# Nanobody design against a Bacteroides DUF4248 domain-containing protein

Target sequence: MNERKIAQEGYVINGFKPFSQLAMEYFPGNPGIDLSRKRMRERIDEDLALAAKLSALGYTSHTTYLSPKMQEIIVLYLGPPYIVVPHIYLTLFDEKKL

Starting nanobody, numbered sequentially: EVQLVESGGGVVQPGRSLRLSCAASGFTLSDYPMHWVRQAPGKGLEWIGNILDSGSTYYNPSLKSLVTISRDDSTNTLYLQMNSLRAEDTAIYYCARLGPLDEDGGVRIVAFDYWGKGTLVTVSS

Co-folded model of the target and the binder:
């Protein structure tokens, strides 16, 4: 989660999402999907408020699919896995090629 | 109209501390999650951390011991305190508002809907 990529459009929440897919978005540099899942569950557990909010929505350590509301809460607490830039700001970042 | 204006950047020596400010107008800071993001030369955007409407803070684990985010509701100003600065902390620092989740035909879209222009921090001996 230390690095986030620039996206062309907003981060989209559209229906249920596999937990593994969201984990790969937040932790893409891991050698396998199992490690990304493990790190994502650890990340959730580190934040007691986040964990409590997700638990109230039915999240457990065995959850394999995330509801739209679960995804919204994760994004609220952790920020989106992609840093999303409105079009009017795109030239600010791209010109520097940072 | 919503505006975010960062300030407090400049040239600092390694090992020193610096506090950045983000003055918000057109909305109440305590109503939205607010974030700090930076971009170093030749690098992509790096998320630093946030402060939620509740006041709870959360940080990039690689920066957790070096940064503190705070908010002064009376002046509607967001702060980023940075300690023990190193050359790799040279970057443009941005504050950003996480926009409300939109629904468009059952699809929700999340974005940082307002950004400041950034303030440059150069850590140089």
């Amino acid at each position: 989660m230390n690095e986030r990529k620039i996206a062309q459009e907003g981060y989209v929440i559209n229906g249920f999402k596999p937990f593994s897919q969201l984990a790969m978005e937040y932790f893409p540099g891991n050698p396998g999907i199992d490690l990304s899942r493990k790190r994502m569950r650890e990340r959730i557990d580190e934040d007691l408020a986040l964990a409590a909010k997700l638990s109230a929505l039915g999240y457990t350590s065995h959850t394999t699919y995330l509801s739209p509301k679960m995804q919204e809460i994760i994004v609220l607490y952790l920020g989106p896995p992609y840093i999303v830039v409105p079009h009017i700001y795109l030239t600010l970042f791209d010109e520097k090629k940072l | 109209e919503v505006q975010l204006v960062e300030s407090g950047g400049g040239v600092v020596q390694p090992g020193r501390s610096l506090r950045l400010s983000c003055a918000a107008s057109g909305f109440t800071l305590s109503d939205y999650p607010m974030h700090w993001v930076r971009q170093a030369p030749g690098k992509g955007l790096e998320w630093i951390g946030n402060i939620l409407d509740s006041g709870s803070t959360y940080y990039n684990p690689s920066l957790k011991s070096l940064v503190t985010i705070s908010r002064d509701d009376s002046t509607n100003t967001l702060y980023l305190q940075m300690n023990s600065l190193r050359a790799e902390d040279t970057a443009i620092y941005y504050c950003a508002r996480l926009g409300p989740l939109d629904e468009d035909g059952g699809v929700r879209i999340v974005a940082f809907d307002y950004w400041g222009k950034g303030t440059l921090v150069t850590v140089s001996s």

All structures and binding effects described here were computed, not measured.

## 1. L98F+R108Y+D113R

This mutant was predicted to be less able to bind than the starting design. In that parent, L98 lay against target P80, R108 formed a salt bridge with target E72, and D113 only grazed the target. Tyrosine cannot replace that charge pairing, but no reliable complex emerged to show which swap mattered.

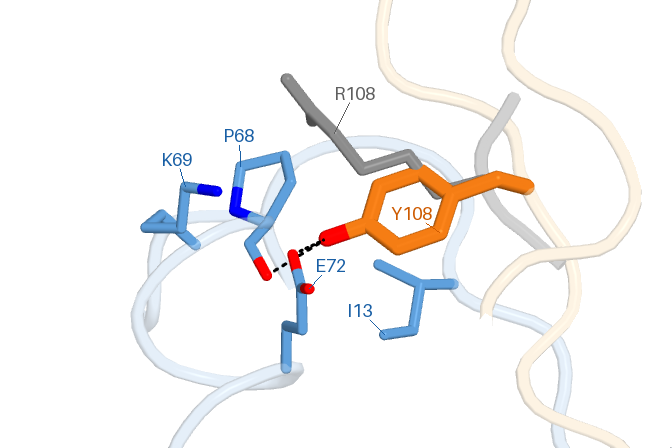
R108Y near target I13, P68, K69 and E72, with the old side chain gray, the new one orange and target residues blue. In every panel, a dashed line is a polar contact in that particular model; a bond that most other predictions lack is treated as absent in the text.

## 2. T28S+L52Y+D102S+I109V

These swaps left the predicted hold looser than the parent's. L52 had rested on target Y77 and I109 on target G10, while T28 and D102 lacked stable contacts. The mutant could not be placed reliably, leaving the cause open.

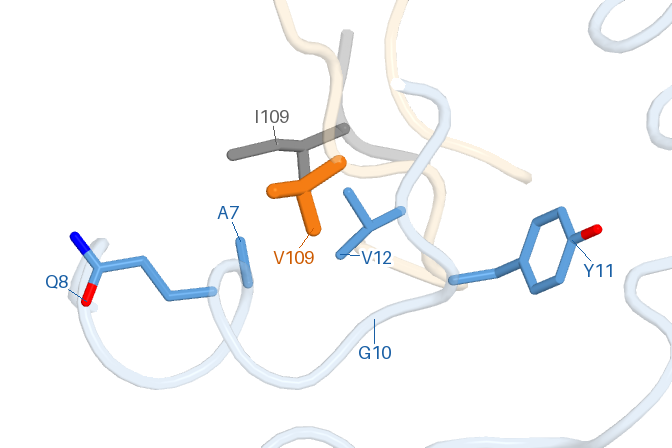
I109V near target G10, Y11 and V12.

## 3. N50I+L52F+R108Q+V110I

Together, these swaps severely compromised predicted affinity. N50 had hydrogen-bonded to the backbone of target Y77, which isoleucine's side chain cannot do, and glutamine lacks R108's charge. L52 and V110 had touched target Y77 and V75, respectively. Lost polar contacts were a plausible cause, though the mutant's placement was uncertain.

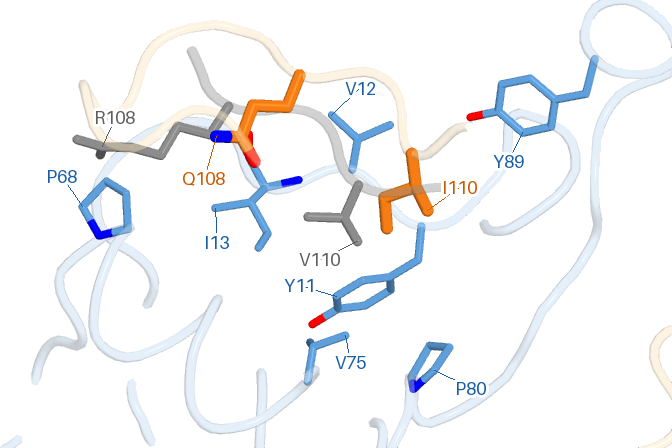
R108Q+V110I near target Y11, I13, P68 and V75.

## 4. L52Y+T57S+Y58W+D102Y

This mutant was predicted to bind better and became the parent. Y52 stayed against target Y77 and added a hydrogen bond to target D47. Whereas Y58 had touched target D47, the larger W58 reached target Y26, R43 and L78. Positions 57 and 102 made no lasting contact, so the new rings at 52 and 58 were the likelier contributors.

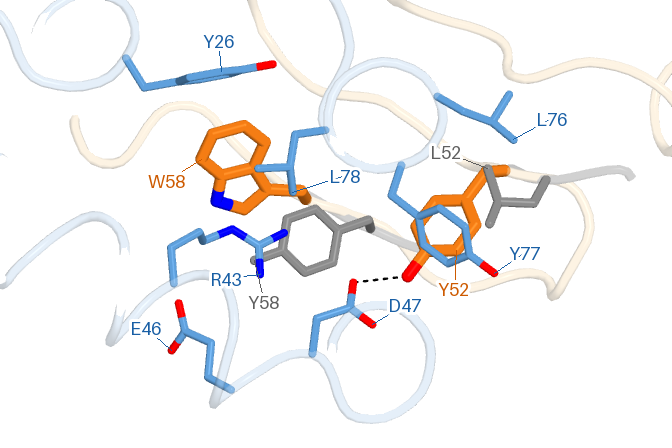
Y58W+L52Y near target Y26, R43, D47, Y77 and L78.

## 5. P100I+E103S+V107T

These swaps tightened the modelled hold and were carried forward. Unlike proline, I100 settled against target E72 and L76, possibly burying more nonpolar surface. T107 only brushed target V12 and N14, where valine had packed, and position 103 stayed unengaged. The gain came although Y52 lost its hydrogen bond and W58 traded target Y26 and L78 for E46.

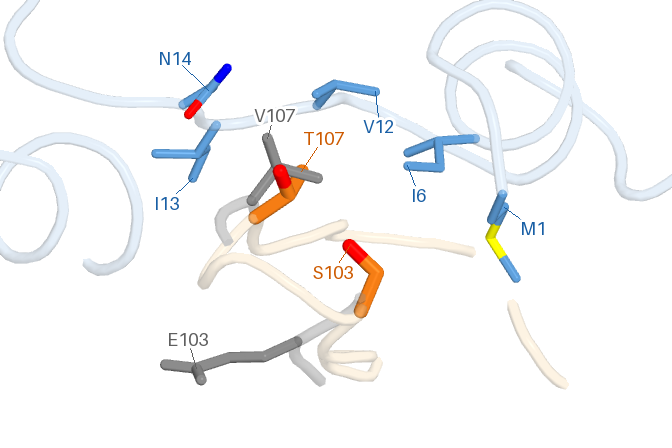
V107T+E103S near target I6, V12, I13 and N14.

## 6. N50V+D53E

Introduced into the parent, this pair sharply reduced predicted affinity. V50 lost asparagine's hydrogen bond to the backbone of target Y77. The longer E53 lost both the hydrogen bond and the packing that aspartate had made with that tyrosine. A new bond from binder Y52 to its backbone apparently could not compensate.

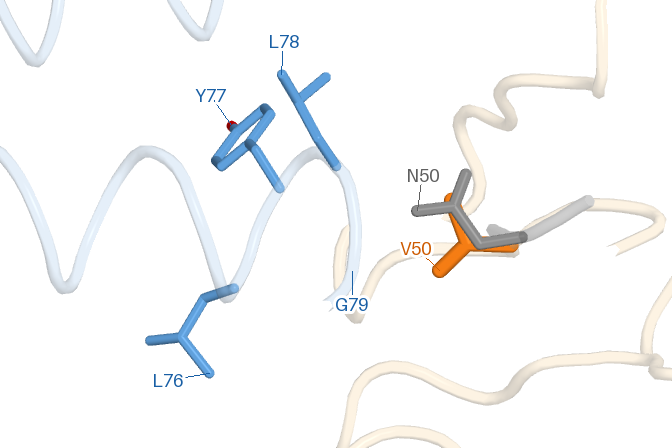
N50V near target L76, Y77, L78 and G79.

## 7. N50V+I100K+I109L+F112Y

This mutant was expected to be far less able to bind. It removed N50's hydrogen-bonding group, put a charge where I100 had met target L76, and reshaped I109 beside target I6 and G10. It also added a hydroxyl to F112, which had lain against nonpolar target P80 and I83. No dependable structure separated these effects.

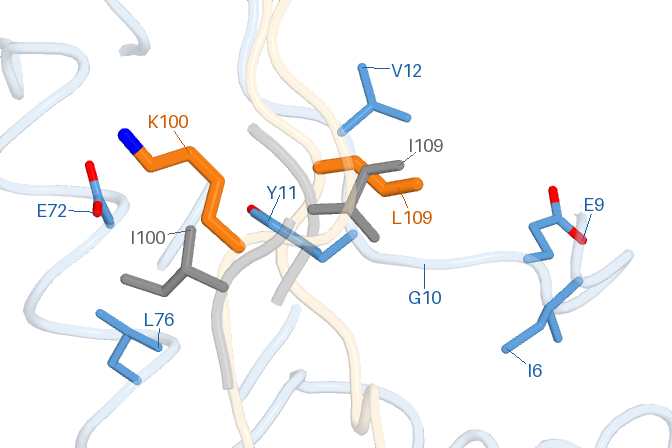
I109L+I100K near target I6, G10, E72 and L76.

## 8. T107D+F112N

This pair left the computed hold much looser. D107 packed against target V12 and N14, but the small, polar N112 left target P80 and I83 and merely skimmed I6 and A7. The binder shifted, and its V37, L45 and Y94 lost contacts with target I83 or F93. F112 may therefore have anchored this hydrophobic patch.

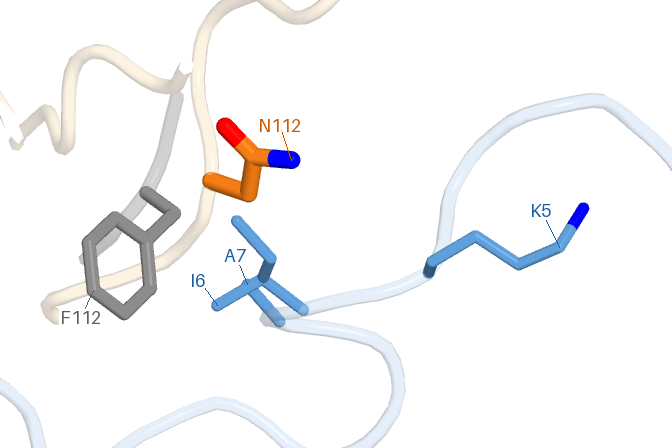
F112N near target K5, I6 and A7, with the old binder laid onto the new pose.

## 9. S56N+I109M+D113E

With these swaps, predicted affinity fell steeply. S56 and D113 had only grazed the target, whereas I109 had nestled against target I6 and G10. Flexible methionine might fit there less well than a beta-branched residue, but no trustworthy pose supported that inference.

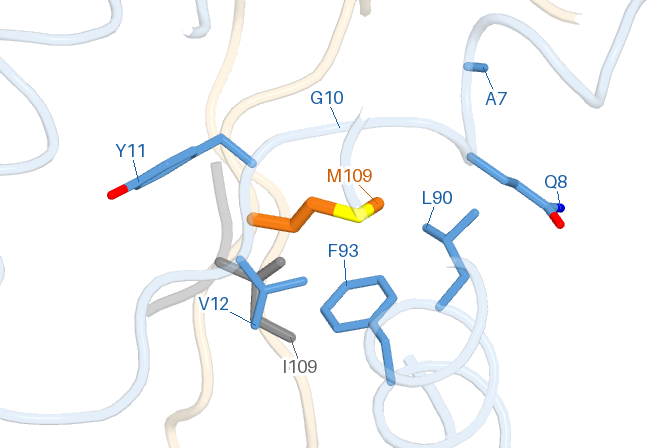
I109M near target A7, G10, L90 and F93.

## 10. D53E+W58Y+L98F+R108Y

This mutant was predicted to bind far less well. Y108 kept the backbone hydrogen bond to target I13 but lost the salt bridge to target E72, and E53 again let go of target Y77. Y58 traded target E46 for D47. The bulkier F98 added target V75, while binder I100 lost its packing. The lost polar contacts probably contributed.

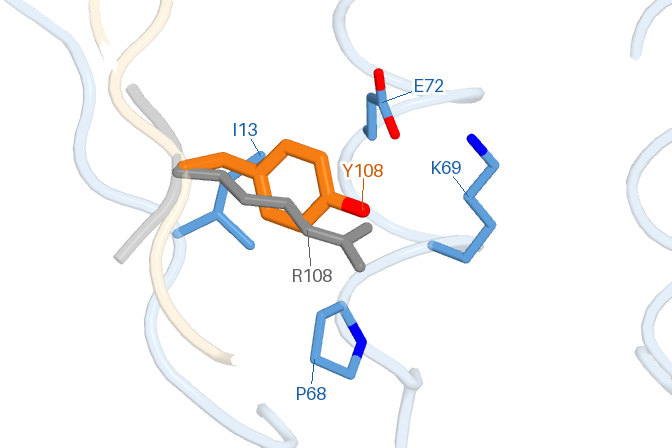
R108Y near target I13, P68, K69 and E72.

## 11. N50W+R108K+Y114I

These swaps loosened the predicted hold. K108 preserved both the backbone bond to target I13 and the salt bridge to target E72, and position 114 still just brushed target Y89. W50 leaned on target Y77 without asparagine's hydrogen bond, a plausible cost, although K108 also lost contact with target P68.

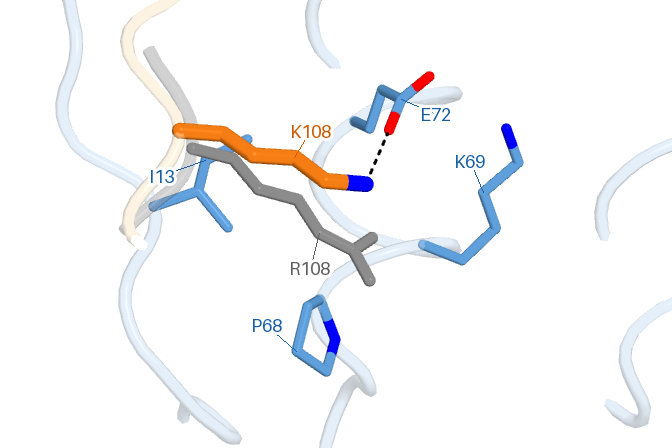
R108K near target I13, P68, K69 and E72.

## 12. T107N+F112L

This pair greatly compromised computed affinity. T107 had made only glancing contacts, while F112 had covered target P80 and I83. Leucine is hydrophobic but lacks the broad ring, which may have mattered, although the mutant had no well-defined pose.

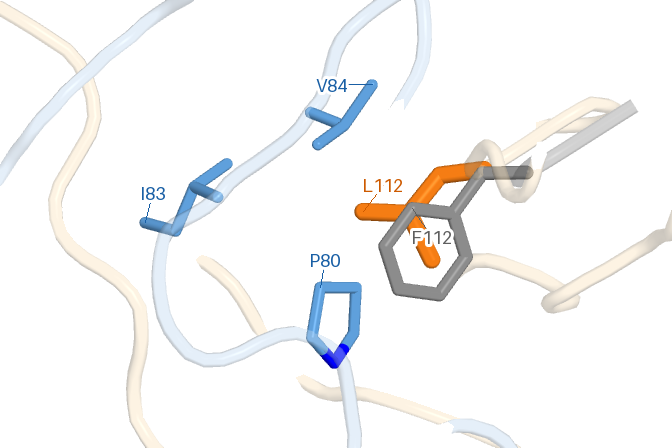
F112L near target P80, I83 and V84.

## 13. T107F+I109V

This mutant was predicted to be far better able to bind and became the parent. Where threonine had hardly touched, F107 spread across target E3, V12 and N14. The smaller V109 retained target I6 and G10. Binder Y94, L101 and Y102 also gained contacts with target L92, E9 and I6, respectively. The ring's added surface probably helped, though neither swap was tested alone.

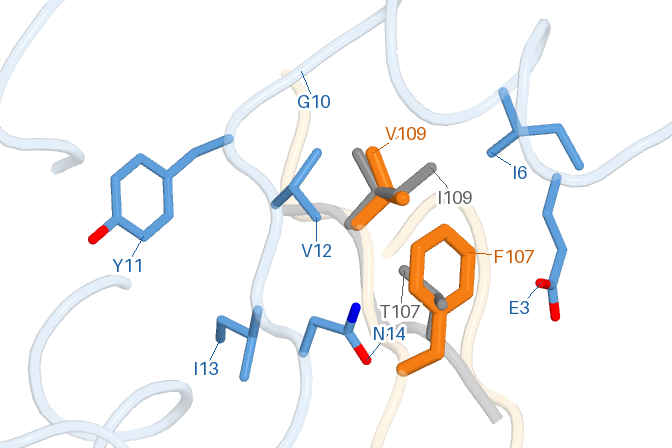
I109V+T107F near target E3, I6, G10, V12 and N14.

## 14. Y52A+Y102W+D113E

These swaps left the modelled hold much looser than the parent's. Y52 had packed against target L76 and Y77, but the short A52 scarcely reached the target. W102 lost tyrosine's contact with target I6, and E113 lost a faint one with target Y89. Reduced aromatic packing was the likely explanation.

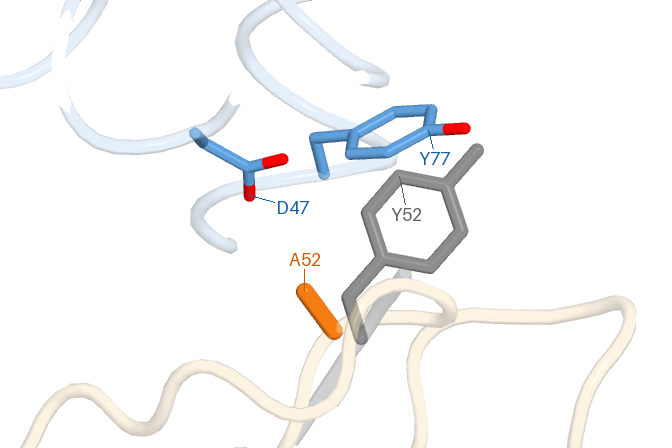
Y52A near target D47 and Y77, with the old binder laid onto the new pose.

## 15. P33V+A111T+Y114W

Introduced together, these swaps gave a far lower predicted affinity. V33 still met target L76, and W114 still grazed target Y89. T111 improved on alanine's light contacts, hydrogen-bonding to the backbone of target E9 and touching target P86. However, the binder shifted and its Y52, D53 and L101 lost packing, which may have outweighed those gains.

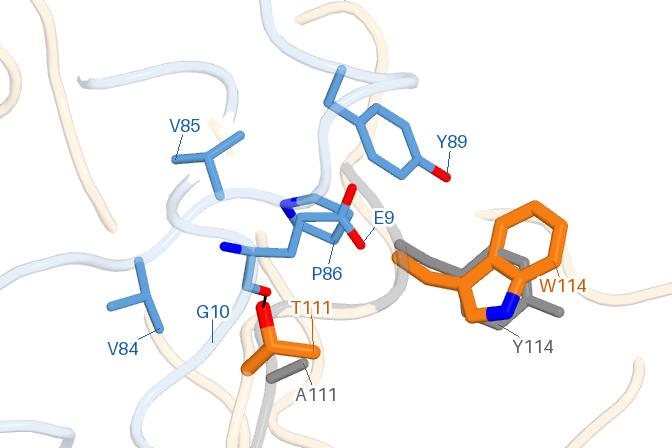
A111T+Y114W near target E9, P86 and Y89.

## 16. W58Y+G106D+R108Y+D113R

This mutant was expected to bind far more weakly. In the parent, W58 had touched target R43, G106 had formed a backbone hydrogen bond with target G15, and D113 had been peripheral. Replacing glycine may have strained the loop, and Y108 could not form a salt bridge with target E72. Without a credible pose, the cause remained uncertain.

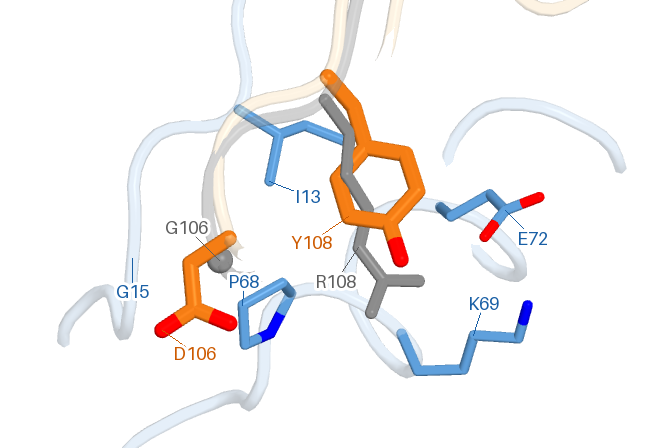
R108Y+G106D near target I13, G15 and E72.

## What this target wants from a binder

Mutant 13 was the best design, predicted to bind far better than the start. It carried L52Y+T57S+Y58W+P100I+D102Y+E103S+V107F+I109V.

Final sequence: EVQLVESGGGVVQPGRSLRLSCAASGFTLSDYPMHWVRQAPGKGLEWIGNIYDSGSSWYNPSLKSLVTISRDDSTNTLYLQMNSLRAEDTAIYYCARLGILYSDGGFRVVAFDYWGKGTLVTVSS

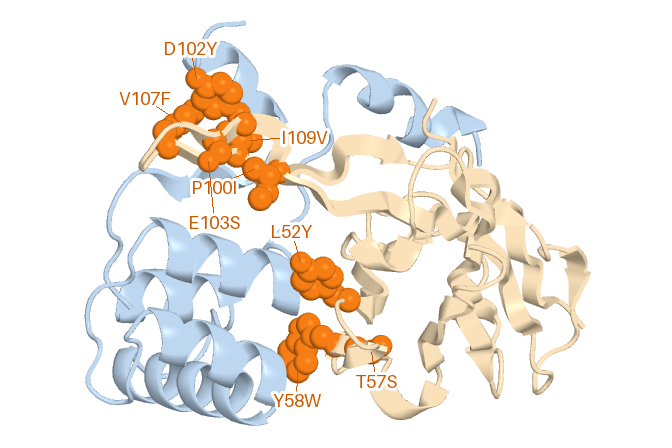
The final complex, with the target pale blue, the binder pale orange and side chains that differ from the start as orange spheres.

The predictions favored a CDR3 whose G106, R108 and V110 paired backbone to backbone with target G15, I13 and Y11. Along it, they favored an aromatic ring at 107, a positive charge at 108 facing target E72, and a beta-branched hydrophobe at 109. Binder F112 and framework V37, L45, Y94 and W115 covered the nonpolar patch around target P80, I83 and F93.

Around target L76 and Y77, the preferred binder combined short hydrogen-bonding side chains, N50 and D53, with packing from Y52 and I100. Its W58 and Y102 added aromatic contacts with target R43 and I6.

The predictions disfavored replacing binder N50 or F112, lengthening D53, neutralizing R108 or trimming Y52 to alanine. Because every mutant combined swaps, these single-position preferences remained inferences.